# Minibinder variants against the sigma factor SigV

The target is the RNA polymerase sigma factor SigV from Erysipelotrichales, and the binder is a helical miniprotein of 77 residues. All structures and outcomes here are computed, not measured.

Target sequence: MKQRLHPKDLEVYLKANEKRLYRLAYSYMHSDADSKDMLQNAMIKAFTNLPRLKNSEYMDTWFYRILINTCLDQLRRMSRESIYPLEEDTMLQEQEDILLSEELHQLLFTLDPKTRTIILLRYFEDRKLEEISDILSLPLSTVKTRLYKGLKDMRIQMEEYEI

Starting design: SEAIDEILEIALKNYKKVLKRFGSNPKVSVLEIFSRFVSEWAKLIEALSGGMSLEEAKKIAEEHYKNAVKYFGEKAQ

Predicted complex (target, then binder):
Amino acid sequence: MKQRLHPKDLEVYLKANEKRLYRLAYSYMHSDADSKDMLQNAMIKAFTNLPRLKNSEYMDTWFYRILINTCLDQLRRMSRESIYPLEEDTMLQEQEDILLSEELHQLLFTLDPKTRTIILLRYFEDRKLEEISDILSLPLSTVKTRLYKGLKDMRIQMEEYEI
Amino acid sequence: SEAIDEILEIALKNYKKVLKRFGSNPKVSVLEIFSRFVSEWAKLIEALSGGMSLEEAKKIAEEHYKNAVKYFGEKAQ
Repeated sequence: MKQRLHPKDLEVYLKANEKRLYRLAYSYMHSDADSKDMLQNAMIKAFTNLPRLKNSEYMDTWFYRILINTCLDQLRRMSRESIYPLEEDTMLQEQEDILLSEELHQLLFTLDPKTRTIILLRYFEDRKLEEISDILSLPLSTVKTRLYKGLKDMRIQMEEYEI
Repeated sequence: SEAIDEILEIALKNYKKVLKRFGSNPKVSVLEIFSRFVSEWAKLIEALSGGMSLEEAKKIAEEHYKNAVKYFGEKAQ
């Protein structure tokens, strides 16, 4: 007999984590409006698919996967159409209490989206590499290789921009 | 490599200690904390790949941690 999660369980989760979830979406979209759109789309998918989630213990990984894939799909669509996120620094001042500093976002943005996700989840969300592998559906060895390259690339960028 | 994995876990623990201790202080930049540790992580990966022993890498990580605590402690005043 399966126990099913109530929609209220997902609502409680989303409320408790809204700052982290927004920060993650913003790391991809670099736009307040696009980040909110990604969250809304991910929430719709999550509520629609909630009956498939067997245990609240998995909700965090499950929702992160939905949100991350929503963002990555959008970036791929934008890339195919030659539409890239513009830098939108006008809204960052109003969101600073729930965002990383603008300088840190710029540094992370120099990385390809999957590598950026690995860095963000590892060092700002304190997730183990095995969990990141599960969230991204990548082999652990691939996660490690991207992490090491991402660290090297960020160091190069910091030296070029005197950070 | 298991040596690289181990040293990066040690360096991560050190980063989290510095971040917890100094990261909410308005005189201390979180970006500066992160950047200082990214530079160390990249250097340690290169050194281990080039044949440095894990024991030497651990010593370097501990020295870096002590230097980071001193540096950000002075900034926090």

Two binder helices meet the target. On helix 1, I4 and L8 rest on target Y148, D5 pairs with target K144, L12 lies against target R122 and Y123, and E9 and K16 form salt bridges with target R122 and D126, respectively. On helix 2, L31, F34, V38 and W41 cover a hydrophobic surface that includes target L104, Y123, F124, L151, M154 and M158, while binder A42, K43 and E46 gather around target R155.

Each trial edits the template, meaning the best design so far.

## Trial 1: D5E+L12W+F34G

D5E+L12W+F34G ranks lower than the template. The variant has no reliable placement, so its contacts are unknown. Glycine removes the binder ring that lies against target L104, Y123, F124 and M154, a plausible cost, but the effects of the three edits cannot be separated.

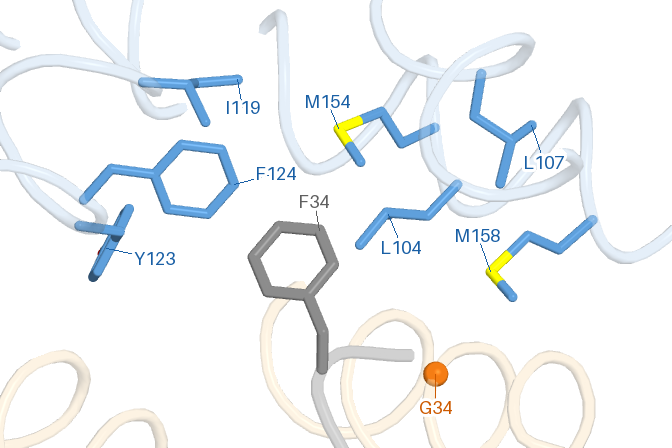
Binder F34G near target L104, Y123, F124 and M154, with the old side chain gray, the new residue orange and target residues blue. These views use one predicted model apiece and draw its polar contacts as dashes; only those that persist from model to model count as bonds in the text.

## Trial 2: L12V

L12V is a poorer predicted binder. The template's leucine reaches target R122 and Y123, while the variant's pose is uncertain. Valine is shorter and branches next to the backbone, so it may cover that patch less well.

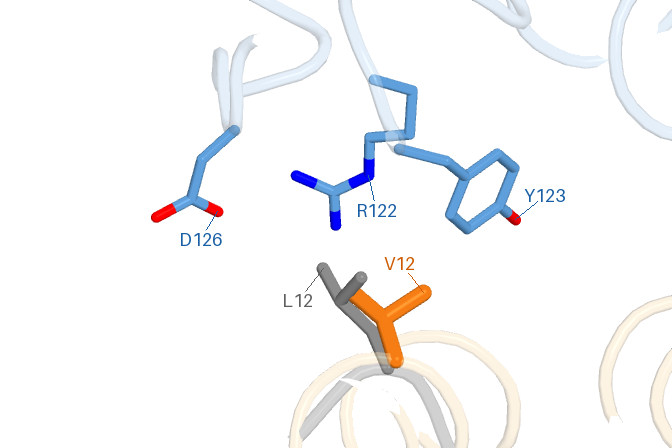
Binder L12V, laid onto the template's pose, beside target R122, Y123 and D126.

## Trial 3: D5F

D5F is predicted to diminish binding. Binder D5 makes a salt bridge with target K144 and a hydrogen bond to target Y148. Phenylalanine can make neither, which probably explains the drop, although the model cannot place the variant with confidence.

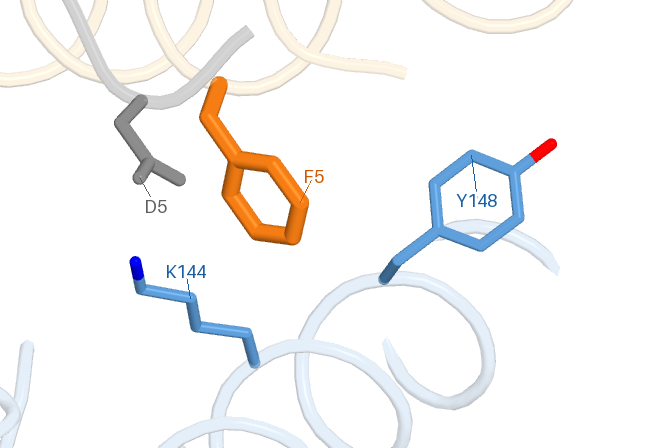
Binder D5F beside target K144 and Y148.

## Trial 4: F34Y

With F34Y, the design is predicted to bind worse. Binder F34 sits among target L104, Y123, F124 and M154. No dependable pose emerges for tyrosine, but its hydroxyl may crowd this largely nonpolar pocket or be buried without a partner.

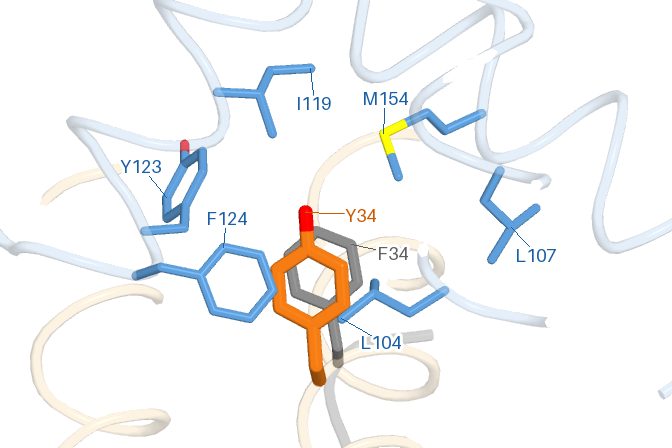
Binder F34Y among target L104, I119, Y123, F124 and M154.

## Trial 5: D5L+F34H+S35T

D5L+F34H+S35T is less likely to bind, by the model. Its contacts are unresolved. Leucine gives up the charge that pairs with target K144, histidine offers the pocket a smaller, more polar ring, and threonine adds a branch near target M158. Any of these could contribute.

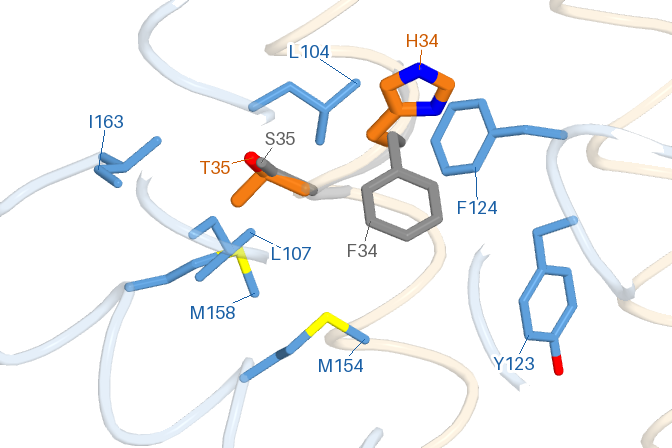
Binder F34H+S35T, laid onto the template's pose, near target L104, Y123, F124, M154 and M158.

## Trial 6: L12I

L12I ranks lower. How the variant sits is unclear. Isoleucine matches leucine in size but shares valine's early branch, suggesting that shape matters for a nonpolar side chain against target R122 and Y123.

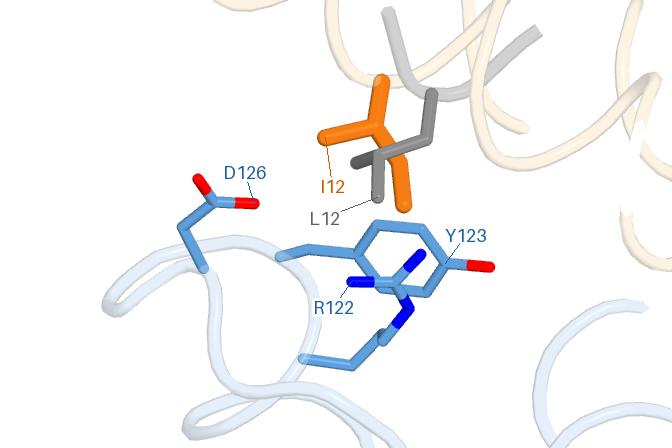
Binder L12I beside target R122, Y123 and D126.

## Trial 7: L8K+Y15F+I45V

L8K+Y15F+I45V is a poorer predicted binder, so the starting design remains the template. There, binder L8 and I45 both lean on target Y148, and binder Y15 only grazes target Y123 and F124. A new charge and a shorter side chain could loosen the packing around target Y148, but with combined edits and no trustworthy pose, the cause stays open.

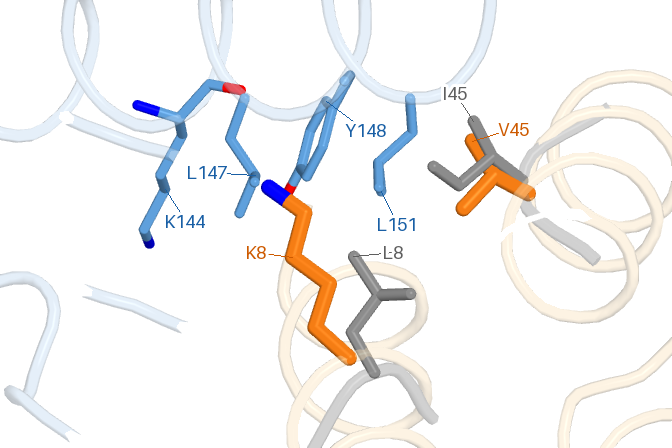
Binder L8K+I45V, laid onto the template's pose, near target K144, L147, Y148 and L151.

## Trial 8: L12D

L12D is predicted to boost binding and enters the template. Aspartate trades leucine's packing against target R122 and Y123 for a salt bridge with R122, an option that valine and isoleucine lack. That pairing may outweigh the costs: binder E9 loses its own bridge to target R122, and binder K16 now lies near that like charge. Farther away, binder L31 gains contact with target L100 and S101.

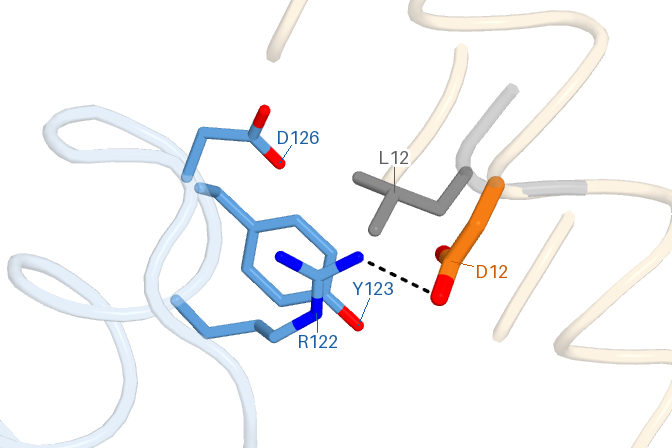
Binder L12D beside target R122, Y123 and D126.

## Trial 9: I4R+D12I+A42G

I4R+D12I+A42G ranks far lower. The model finds no convincing arrangement for it. Isoleucine cannot keep the new bridge to target R122, arginine replaces a nonpolar contact with target Y148, and glycine removes the methyl group against target R155 and may loosen helix 2. These costs may add up.

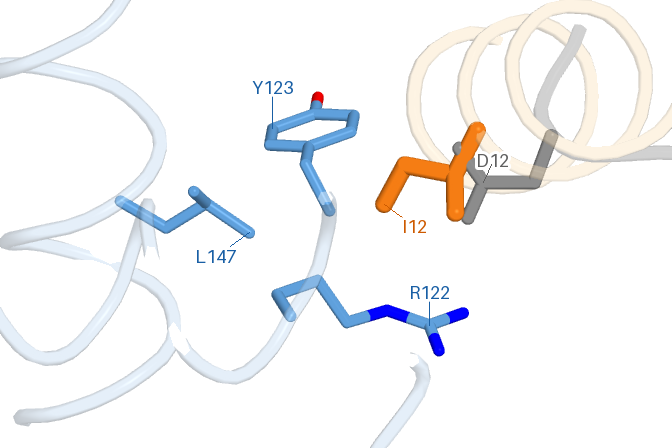
Binder D12I near target R122, Y123 and L147.

## Trial 10: S35K

S35K is a far better predicted binder and becomes the template. Serine only brushes target M158, whereas lysine lies against it and forms a salt bridge with target E103. Lysine seems to suit both neighbours, offering a hydrocarbon stem to the methionine and a positive tip to the glutamate. Nearby, binder V30 gains contact with target I98, and binder L31 exchanges target L100 and S101 for E103.

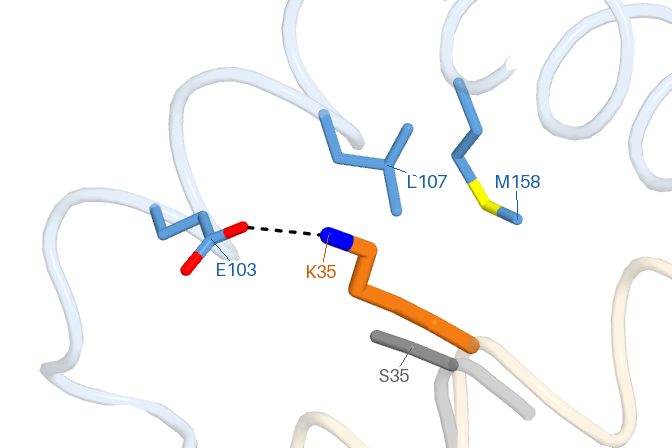
Binder S35K beside target E103, L107 and M158.

## Trial 11: S49E

S49E ranks about level with the template and is not kept. Serine has no lasting contact, while glutamate bridges to target K152, which binder A42, I45 and E46 now also touch. The added contacts bring no clear benefit, perhaps because water competes for a charge pair at the rim.

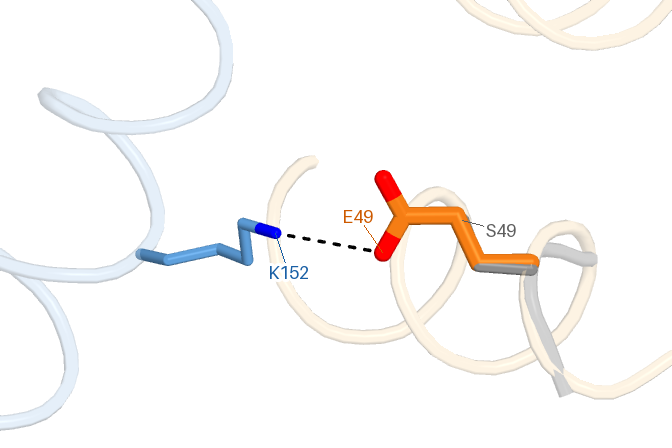
Binder S49E beside target K152.

## Trial 12: R36S

R36S leaves predicted binding essentially unchanged, and the template stands. Neither arginine nor serine holds a contact with the target, which fits a position outside the interface.

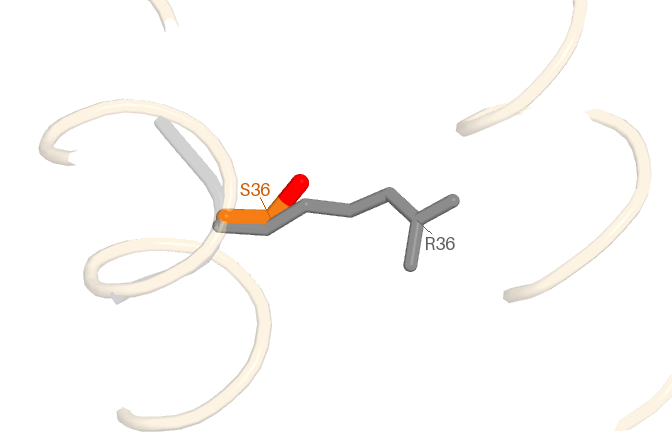
Binder R36S, with no target residue close enough to draw.

## Trial 13: Y15F

Y15F is predicted to bind worse. Both rings rest on target Y123, so the missing hydroxyl may have a polar role. Binder V30 also loses target I98 while binder V38 gains target R155, but these changes do not clearly explain the result.

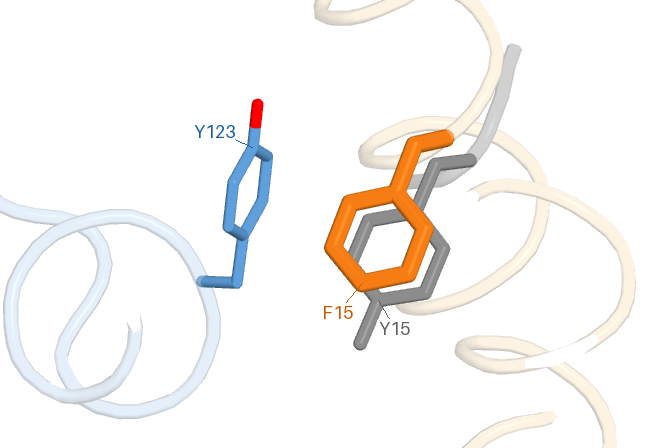
Binder Y15F beside target Y123.

## Trial 14: W41A

W41A is about as likely to bind as the template, by the model, and is not adopted here. Tryptophan presses against target Y123 and L151, while alanine hardly reaches L151. Binder D12 gains a hydrogen bond to target Y123 and binder D5 regains packing on target K144. Either these compensate, or the large ring contributes little.

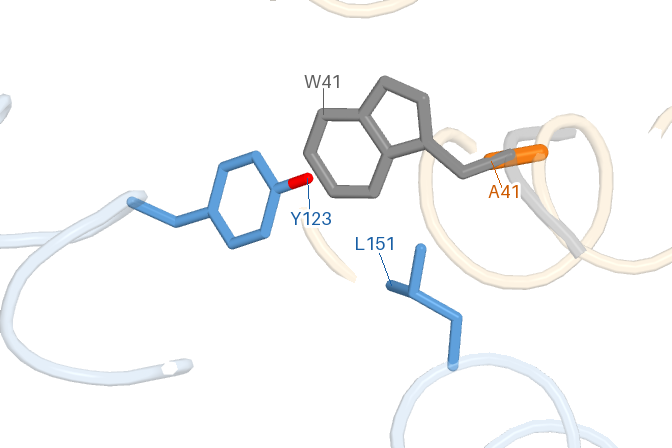
Binder W41A beside target Y123 and L151.

## Trial 15: D12L+R36S+W41A

D12L+R36S+W41A ranks higher, and all three edits pass into the template. Binder L12 again covers target R122 and Y123, binder E9 recovers its bridge to target R122, and binder L8 reaches target L151. Binder A41 makes only glancing contact, and S36 stays clear of the target.

R36S and W41A are each neutral alone, and leucine ranks below aspartate in trial 8, so the gain appears to depend on context. Leucine may fit better once the tryptophan is gone or binder K35 is present, but no variant isolates this.

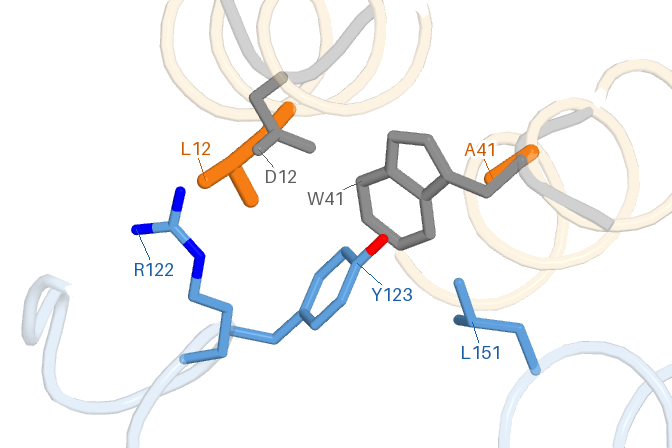
Binder D12L+W41A near target R122, Y123 and L151.

## Trial 16: E46D

E46D makes no appreciable difference to predicted binding, so the template keeps glutamate. That side chain now only skims target K152, whereas aspartate bridges to both K152 and R155 of the target. As in trial 11, extra charge pairs at this edge do not lift the ranking.

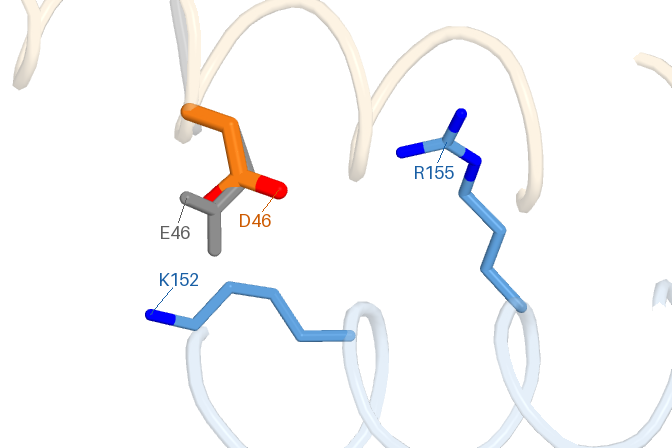
Binder E46D beside target K152 and R155.

## Trial 17: L12P+K35A+H64Y

L12P+K35A+H64Y is a far poorer predicted binder. Alanine still touches target M158 but loses the bridge to target E103. Proline still meets target R122 and Y123, yet the pose shifts, and binder I4, D5 and L8 all lose their contacts with target Y148. Binder position 64 stays off the interface. A proline-distorted helix 1 and the missing bridge are both plausible causes.

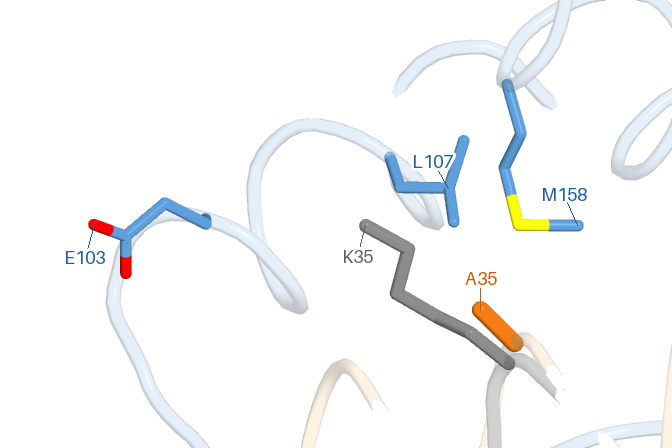
Binder K35A beside target E103, L107 and M158.

## The best design and what the target wants

The best design comes from trial 15. It differs from the start by S35K+R36S+W41A, ranks far higher, and has a confidently predicted interface.

Final design: SEAIDEILEIALKNYKKVLKRFGSNPKVSVLEIFKSFVSEAAKLIEALSGGMSLEEAKKIAEEHYKNAVKYFGEKAQ

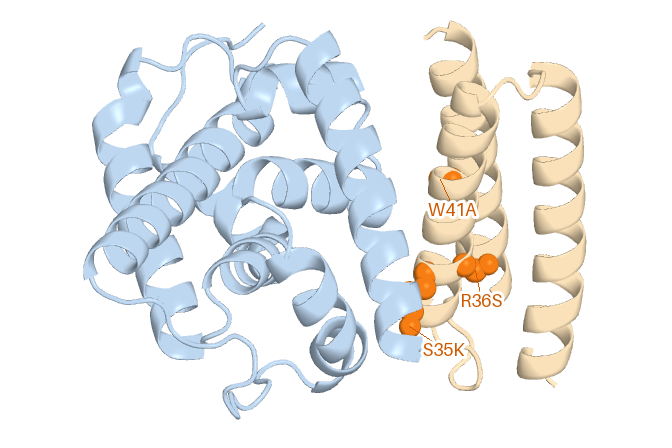
The final complex, with the target pale blue, the binder pale orange and the side chains changed by S35K+R36S+W41A as orange spheres.

The predictions favor a nonpolar core bordered by well-placed charges. On binder helix 2, they favor phenylalanine at 34 in the pocket of target L104, I119, Y123, F124 and M154, flanked by binder L31 and V38, which no trial varies. Lysine at 35, reaching target E103 and M158, gives the largest predicted gain of any single edit.

On binder helix 1, they favor aspartate at 5 for target K144 and Y148, and tyrosine at 15, which in the final model hydrogen-bonds to the backbone of target Y123. Position 12 takes leucine or aspartate against target R122, depending on context. Aliphatic side chains at binder 4, 8 and 45 surround target Y148, though these are tested only in combinations.

The predictions argue against a more polar ring at binder 34, valine or isoleucine at 12 and, less directly, glycine or proline within the contact helices. A large ring at binder 41 appears dispensable, and extra salt bridges to target K152 and R155 bring no predicted gain.